Target, acylphosphatase: MDKKKRVHLIINGMVQGVCFRMETQRTAKSEGVFGWVRNLSNGDVEALLEGDEDAVNAVIQWCHQGPSFSRVDEVIIEDQEYQGEFQDFKITY

Starting antibody Fv (heavy chain H: and light chain L:, each numbered sequentially): VH: EVQLVQSGAEVKKPGESLKISCKGSGYTFDYHWIAWVRQMPGKGLEWMGMILPVVDVIRYSPSFQGQVTISADKSITTAYLQWSSLKASDTAMYYCARVNQNLGSAFLYWGQGTLVTVSS VL: DIVMTQTPLSSPVTLGQPASISCRSSQSLVMRNGRTKLSWLQQRPGQPPRLLIYKVSNRLSGVPDRFSGSGAGTDFTLKISRVEAEDVGVYYCMQKFGRTYTFGGGTKVEIK

Modelled complex:
């Protein structure tokens, strides 16, 4: 509520075809985090998270674990200026 | 100015515990991995593990899993490397380094090193 | 774990002459996303390591252009086109594949 955060993530590993995007969306919604998640053609998953700092951090922490059948090797985090751009969390393409 | 400042040299006996520190400044501590690297006397570099403070995610080298504990305290922007029971073979220089993910996860910033000497 | 093998172990060089350091990995370092995370470090006597080259061939700002990196897959090379006295030290390759890092064993460059 008091501190707002916007981060861009590139998630590398065995992260496609394992429900990563669906579970990211579920986790983001449960934390009240807005933005989007998508698959990249190189096999990575890309996400943009925006919301309260503690909530955004909870989603970042989950992304390091990922779904049961995934293996997350690296999550590249880029801080961005908060924009208040989003009202939901969507899977995009 | 990004700086990593490590705690001072230690002289210890086998079986003693030890916790050494690496204080980061000049950047947002929470969102950058801090790695620990061992260099035994006259030997090469060995990656021990790393921590992402914002979420307390820790990765260990298989060679060091269970041998050391890596931790961080975000409130004082400090990472730690800890032994519960030192061995003479732990005598080495220990470096901390910050991972720069935008540089292919290379180690751009290094602490000055902490010399740990373990002898009877 | 991926083993990084450096050759030579020692490279005595006449001032102004080239030096070439080889690093070979036990498996391809090309990640699923097509990237290769191979770096070169310099450690001068009594000093912490210093980053020279990242992502195989990218020279860090402030590193002299006599240093160059090349390679792909399992075979990588650091070249110093004209060795200067300040280049004395130990050079390490370093890789990240998956979640872990490993270093090469090091190559000592010295003036003969």
């Amino acid at each position: 509520m008091d501190k707002k955060k916007r981060v861009h993530l590139i998630i590398n590993g065995m992260v496609q075809g394992v429900c990563f995007r669906m579970e990211t969306q579920r986790t983001a919604k449960s934390e009240g985090v807005f933005g989007w998640v998508r698959n990249l053609s190189n096999g990575d998953v890309e996400a943009l998270l925006e919301g309260d700092e503690d909530a955004v951090n909870a989603v970042i922490q989950w992304c390091h674990q990922g779904p049961s059948f995934s293996r997350v090797d690296e999550v590249i985090i880029e801080d961005q200026e908060y924009q208040g751009e989003f009202q939901d969390f969507k899977i995009t393409y | 100015e990004v700086q990593l400042v490590q705690s001072g040299a230690e002289v210890k006996k086998p079986g003693e515990s030890l916790k050494i520190s690496c204080k980061g400044s000049g950047y947002t501590f929470d969102y950058h991995w801090i790695a620990w690297v061992r260099q035994m006397p006259g030997k090469g570099l060995e990656w021990m593990g790393m921590i992402l403070p914002v979420v307390d995610v820790i990765r260990y080298s298989p060679s060091f899993q269970g041998q050391v504990t890596i931790s961080a305290d975000k409130s004082i922007t400090t990472a730690y490397l800890q032994w519960s029971s030192l061995k003479a073979s732990d005598t080495a220089m220990y470096y901390c380094a910050r991972v720069n993910q935008n540089l292919g996860s290379a180690f751009l910033y290094w602490g000055q090193g902490t010399l740990v000497t373990v002898s009877s | 774990d991926i083993v990084m093998t450096q050759t030579p172990l020692s490279s005595p060089v006449t001032l102004g002459q080239p030096a070439s350091i080889s690093c070979r990995s036990s498996q391809s370092l090309v990640m699923r996303n097509g990237r290769t995370k191979l770096s070169w470090l310099q450690q001068r006597p009594g000093q912490p390591p210093r980053l020279l080259i990242y992502k195989v061939s990218n020279r860090l700002s402030g590193v002299p252009d006599r240093f160059s990196g090349s390679g792909a897959g399992t075979d990588f090379t650091l070249k110093i086109s004209r060795v200067e006295a300040e280049d004395v030290g130990v050079y390490y390759c370093m890789q990240k594949f998956g979640r872990t890092y490993t270093f090469g064993g090091g190559t000592k460059v010295e003036i003969k």

Every structure and effect described here was computed, not measured.

The predicted binding verdict for L:M31H, in CDR-L1, was no real change. The methionine had only grazed target N12, and the histidine grazed target N12 and D73. Neither side chain engaged the surface firmly, which may be why the swap mattered so little. The parent sequence, meaning the best design so far, kept its methionine.

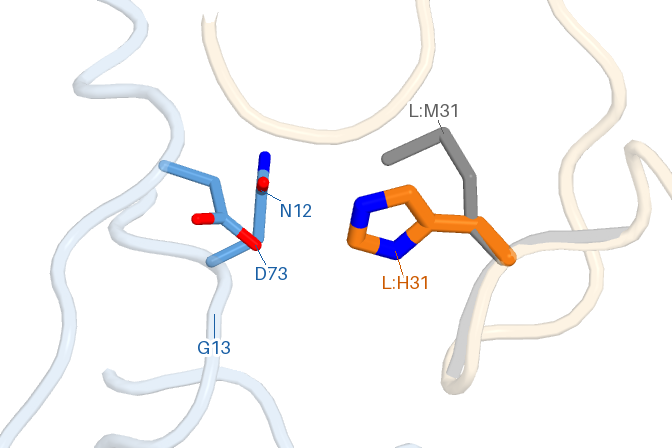
L:M31H beside target N12, G13 and D73, with the old side chain in gray, the new one in orange and target residues in blue. In every panel, a dashed line is a polar contact in that particular model; only those that persist from model to model count as bonds in the text.

With L:G98Y in CDR-L3, the modelled fit to the target was worse than that of the parent sequence. The tyrosine rested against target D73, which the glycine had hardly reached, and CDR-H1 picked up contacts too. However, H:V55 lost its backbone hydrogen bond to target Q61, H:V57 left target H64, and L:R32 left target M14. Making room for the ring may have shifted the whole binder, and the change was dropped.

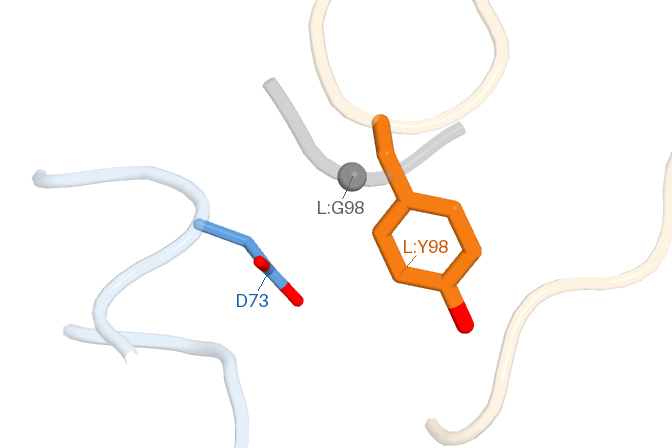
L:G98Y shown with target D73.

The L:R99N variant, also in CDR-L3, was expected to bind less tightly than the parent sequence. The arginine had hydrogen-bonded to the backbone of target V72 and lain against target D73, whereas the asparagine only brushed them. Among other rearrangements, the salt bridge from L:K96 to target E74 disappeared. Asparagine can donate a hydrogen bond, but it was probably too short to deliver one here, and it was not kept.

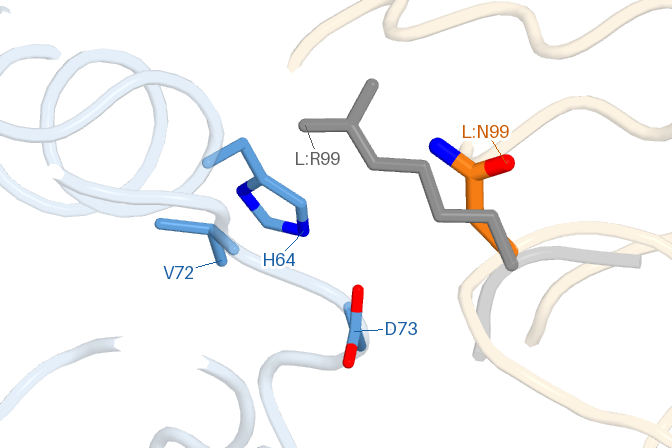
L:R99N among target H64, V72 and D73.

The sequence containing H:L52I, in CDR-H2, bound more loosely in the prediction. Leucine had sat against target H64, while isoleucine made only glancing contact with target H64 and I77. The nearby backbone hydrogen bond between H:V55 and target Q61 also went. The two side chains are equal in size, so moving the branch closer to the backbone presumably spoiled the fit against the target helix. Leucine stayed.

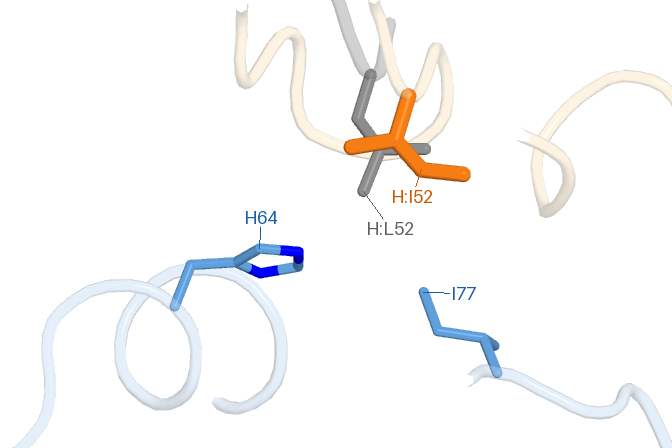
H:L52I next to target H64 and I77.

The L:M31D variant was built from the parent sequence and came out as the weaker predicted binder. The aspartate held no lasting contact, giving up the faint touch on target N12. Nearby L:N33 stopped nestling against target N42 and D44, although it gained a hydrogen bond to the N42 backbone. Since histidine had been tolerated here, negative charge near target D44 and D73 was a plausible culprit. The variant was set aside.

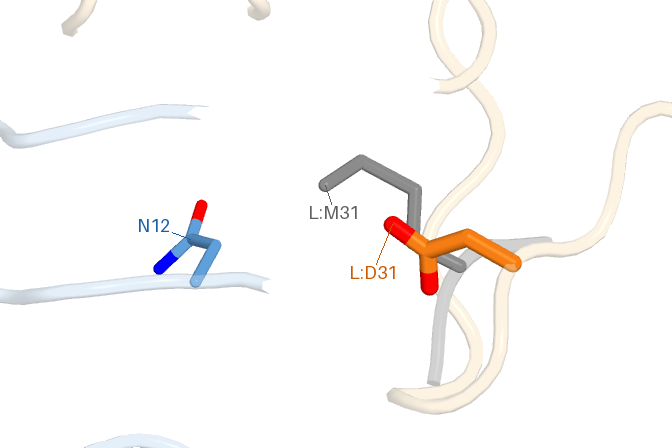
L:M31D shown with target N12.

Basically, H:V55N in CDR-H2 pushed predicted binding far downward. The valine had lain against I60 and Q61 on the target helix, with a backbone hydrogen bond to Q61. The variant could not be placed reliably on the target, so there were no new contacts to interpret. A polar amide may have been a poor substitute for a compact hydrophobic group beside target I60. Valine was retained.

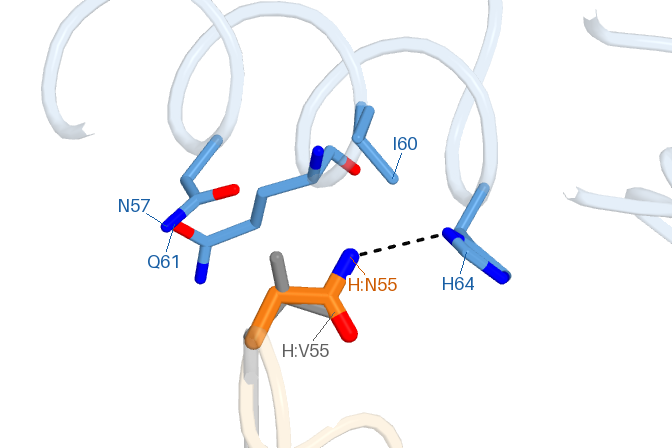
H:V55N with target N57, I60, Q61 and H64.

For H:S105G in CDR-H3, the computed verdict was weaker binding. The serine had hydrogen-bonded to E74 on a target strand, and glycine, lacking the hydroxyl, kept no stable contact. The salt bridge from L:K96 to the same glutamate was lost as well, suggesting that the serine helped organize a polar network around that carboxylate. The change was discarded.

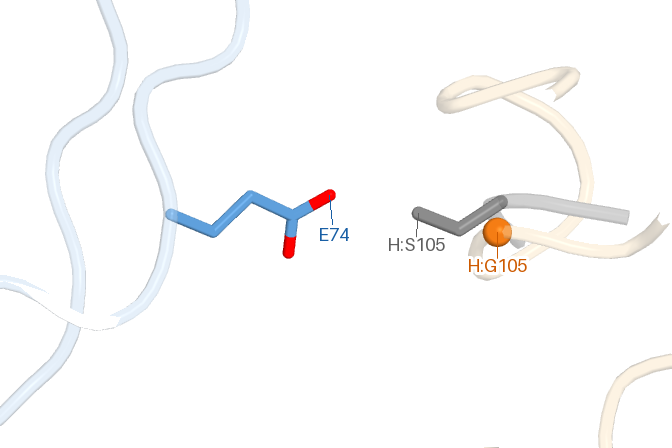
H:S105G beside target E74.

The modelled interface for L:R32H, in CDR-L1, was poorer than that of the parent sequence. Histidine leaned on target M14 just as arginine had, so the local contacts did not explain the result. Farther away, H:Y31 moved its hydrogen bond from target N57 to K5, H:V54 came off target N57, and H:Q101 lost its bond to the backbone of target I77. Arginine remained in place.

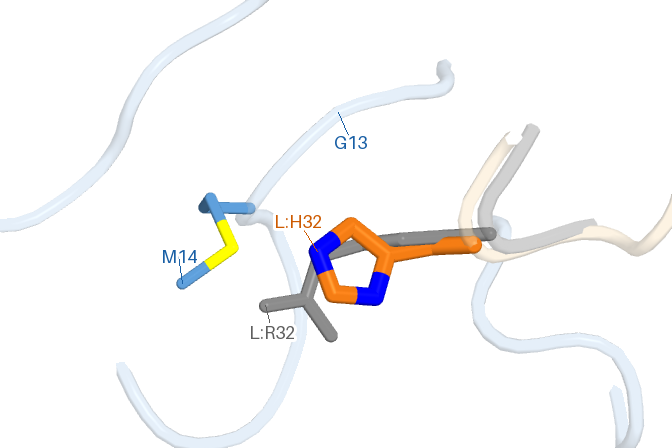
L:R32H near target G13 and M14.

The H:V55L variant was predicted to bind far less tightly than the parent sequence. No dependable binding arrangement emerged, leaving it unclear what became of the valine's contacts with target I60 and Q61. Leucine preserved the hydrophobic character, so greasiness alone was apparently not enough. Together with the asparagine result, this suggested a need for the small, beta-branched shape of valine, which stayed.

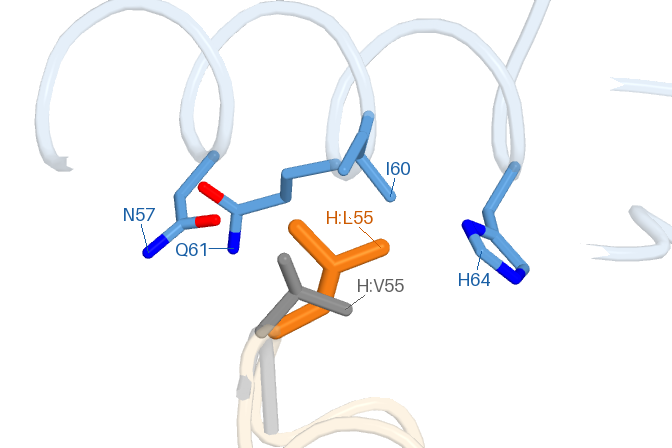
H:V55L laid onto the earlier design's pose, with target N57, I60, Q61 and H64.

The sequence carrying L:K37F, in CDR-L1, was computed to hold the target more loosely. The lysine had formed a salt bridge with target E74, which the phenylalanine merely skimmed. Elsewhere, contact with target N57 passed from H:V54 to H:V55. An uncharged ring offers a carboxylate little, so the missing charge pair was the likeliest cause. The parent sequence kept its lysine.

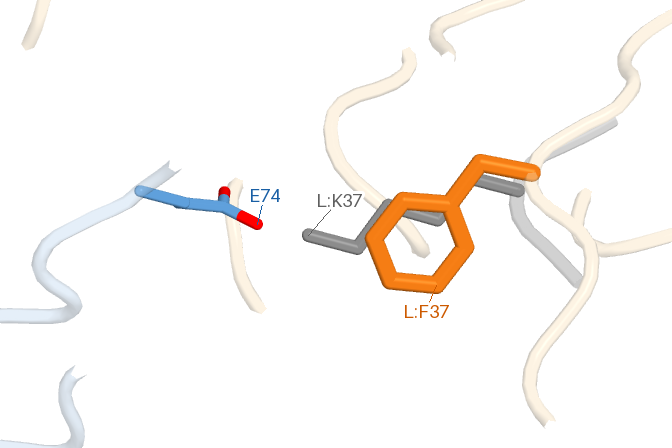
L:K37F shown with target E74.

Built from the parent sequence, the CDR-H2 variant H:V54L was the stronger predicted binder. Valine had pressed against target N57, whereas leucine lightly touched target K5, N57, I60 and I77. H:Y31 traded its packing on target K5 and its bond to N57 for hydrogen bonds to target K5 and D79, plus packing on D79. H:Q101 lost its bond to the backbone of target I77. The longer side chain may have let the loops settle better across helix and strand, although these mixed contacts did not establish a cause. H:V54L became part of the parent sequence.

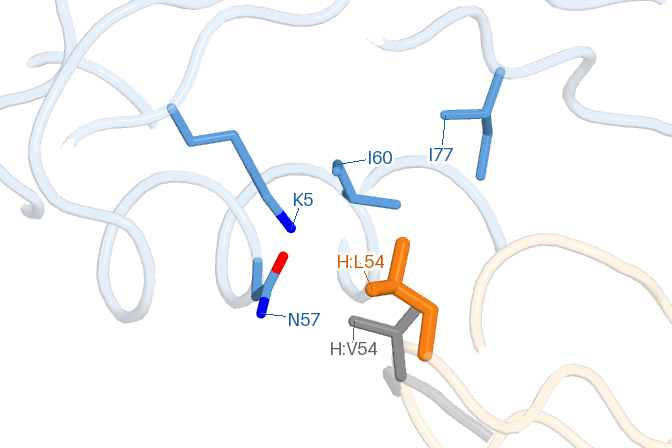
H:V54L among target K5, N57, I60 and I77.

H:T28S, in CDR-H1, moved predicted binding essentially nowhere. Neither threonine nor serine stayed in contact with the target, so removing a methyl group here probably had little to act on. The parent sequence continued with H:V54L alone.

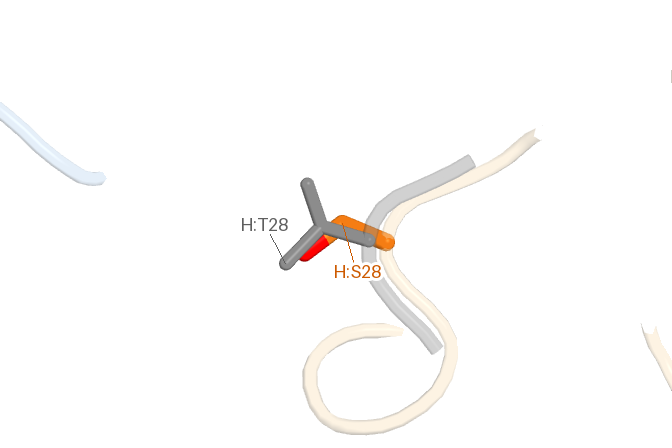
H:T28S, with no target residue close enough to be drawn.

The predicted verdict on L:R99Q was improved binding. Glutamine kept the hydrogen bond to the backbone of target V72 while giving up the arginine's packing against target D73. H:Q101 gained packing against target E74, and L:R32 came away from target M14. Glutamine is one methylene longer than the asparagine tried earlier, which suggested that reaching the backbone mattered more than carrying a positive charge. Why it surpassed arginine was less clear. L:R99Q joined H:V54L in the parent sequence.

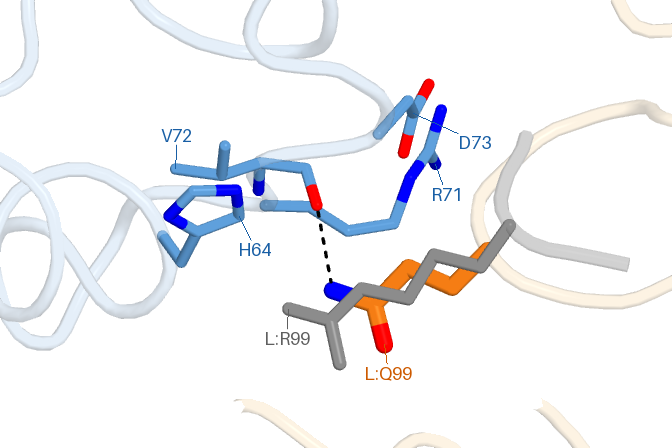
L:R99Q with target H64, R71, V72 and D73.

With H:N102F in CDR-H3, the modelled fit was about equal to that of the parent sequence. The asparagine had made no persistent contact, while the phenylalanine settled against target I76. An aromatic ring is a reasonable partner for isoleucine, but this extra hydrophobic contact brought no evident benefit, and the change was not carried forward.

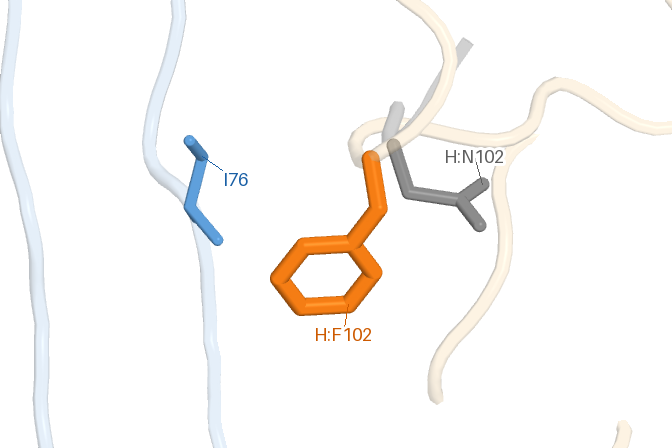
H:N102F next to target I76.

The H:R59T variant, in CDR-H2, was expected to bind more weakly than the parent sequence. In that parent, the arginine hydrogen-bonded to the backbones of target H64 and V72. Threonine had no steady hold on the target, and H:Q101 also lost its packing against target E74. A long side chain with several donors could span both backbone sites, which threonine was probably too short to do. Arginine was kept.

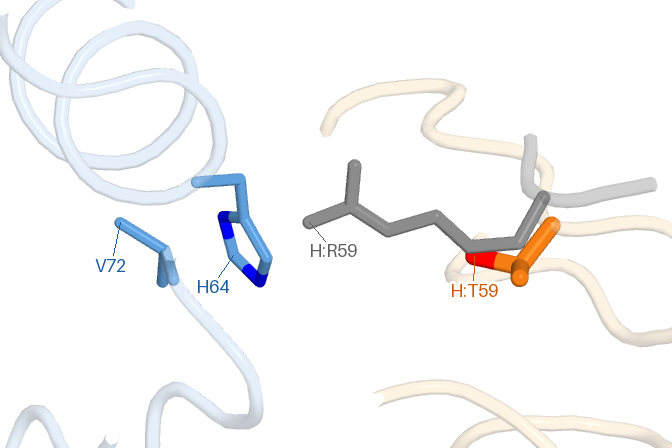
H:R59T beside target H64 and V72.

The best design overall was H:V54L+L:R99Q, predicted to bind far better than the starting antibody: VH: EVQLVQSGAEVKKPGESLKISCKGSGYTFDYHWIAWVRQMPGKGLEWMGMILPLVDVIRYSPSFQGQVTISADKSITTAYLQWSSLKASDTAMYYCARVNQNLGSAFLYWGQGTLVTVSS VL: DIVMTQTPLSSPVTLGQPASISCRSSQSLVMRNGRTKLSWLQQRPGQPPRLLIYKVSNRLSGVPDRFSGSGAGTDFTLKISRVEAEDVGVYYCMQKFGQTYTFGGGTKVEIK

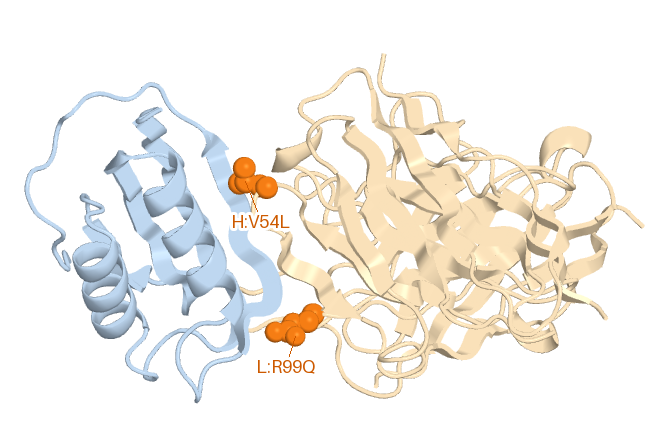
The whole final complex, with the target in pale blue, the binder in pale orange and the side chains of H:V54L+L:R99Q as orange spheres.

Overall, the predictions favored closely fitted hydrophobic side chains against the target helix bearing N57, I60, Q61 and H64. That meant valine above all at H:55 and leucine at H:52 and H:54, with H:W33 and H:V57 covering target H64 in the final complex. Alongside them, H:Y31 used its ring and hydroxyl to engage target K5, I77 and D79.

Along the target strand from V72 to I76, the predictions favored hydrogen-bond donors with enough reach. Target E74 was met by the positive charge of L:K37, the hydroxyl of H:S105 and the amide of H:Q101. The long side chains at H:59, H:101, L:96 and L:99 marked the positions that bonded to target backbone, with glutamine preferred at L:99. Off to the side, L:N33 and L:R35 paired with target D44.

The changes the predictions disfavored most were asparagine and leucine at H:55. They also argued against isoleucine at H:52, short residues at H:59 or L:99, removing partners of target E74, a bulky ring at L:98, aspartate at L:31 and histidine at L:32. Extra contact alone did not improve predicted binding, which seemed to depend more on shape against the helix and well-placed polar groups along the strand.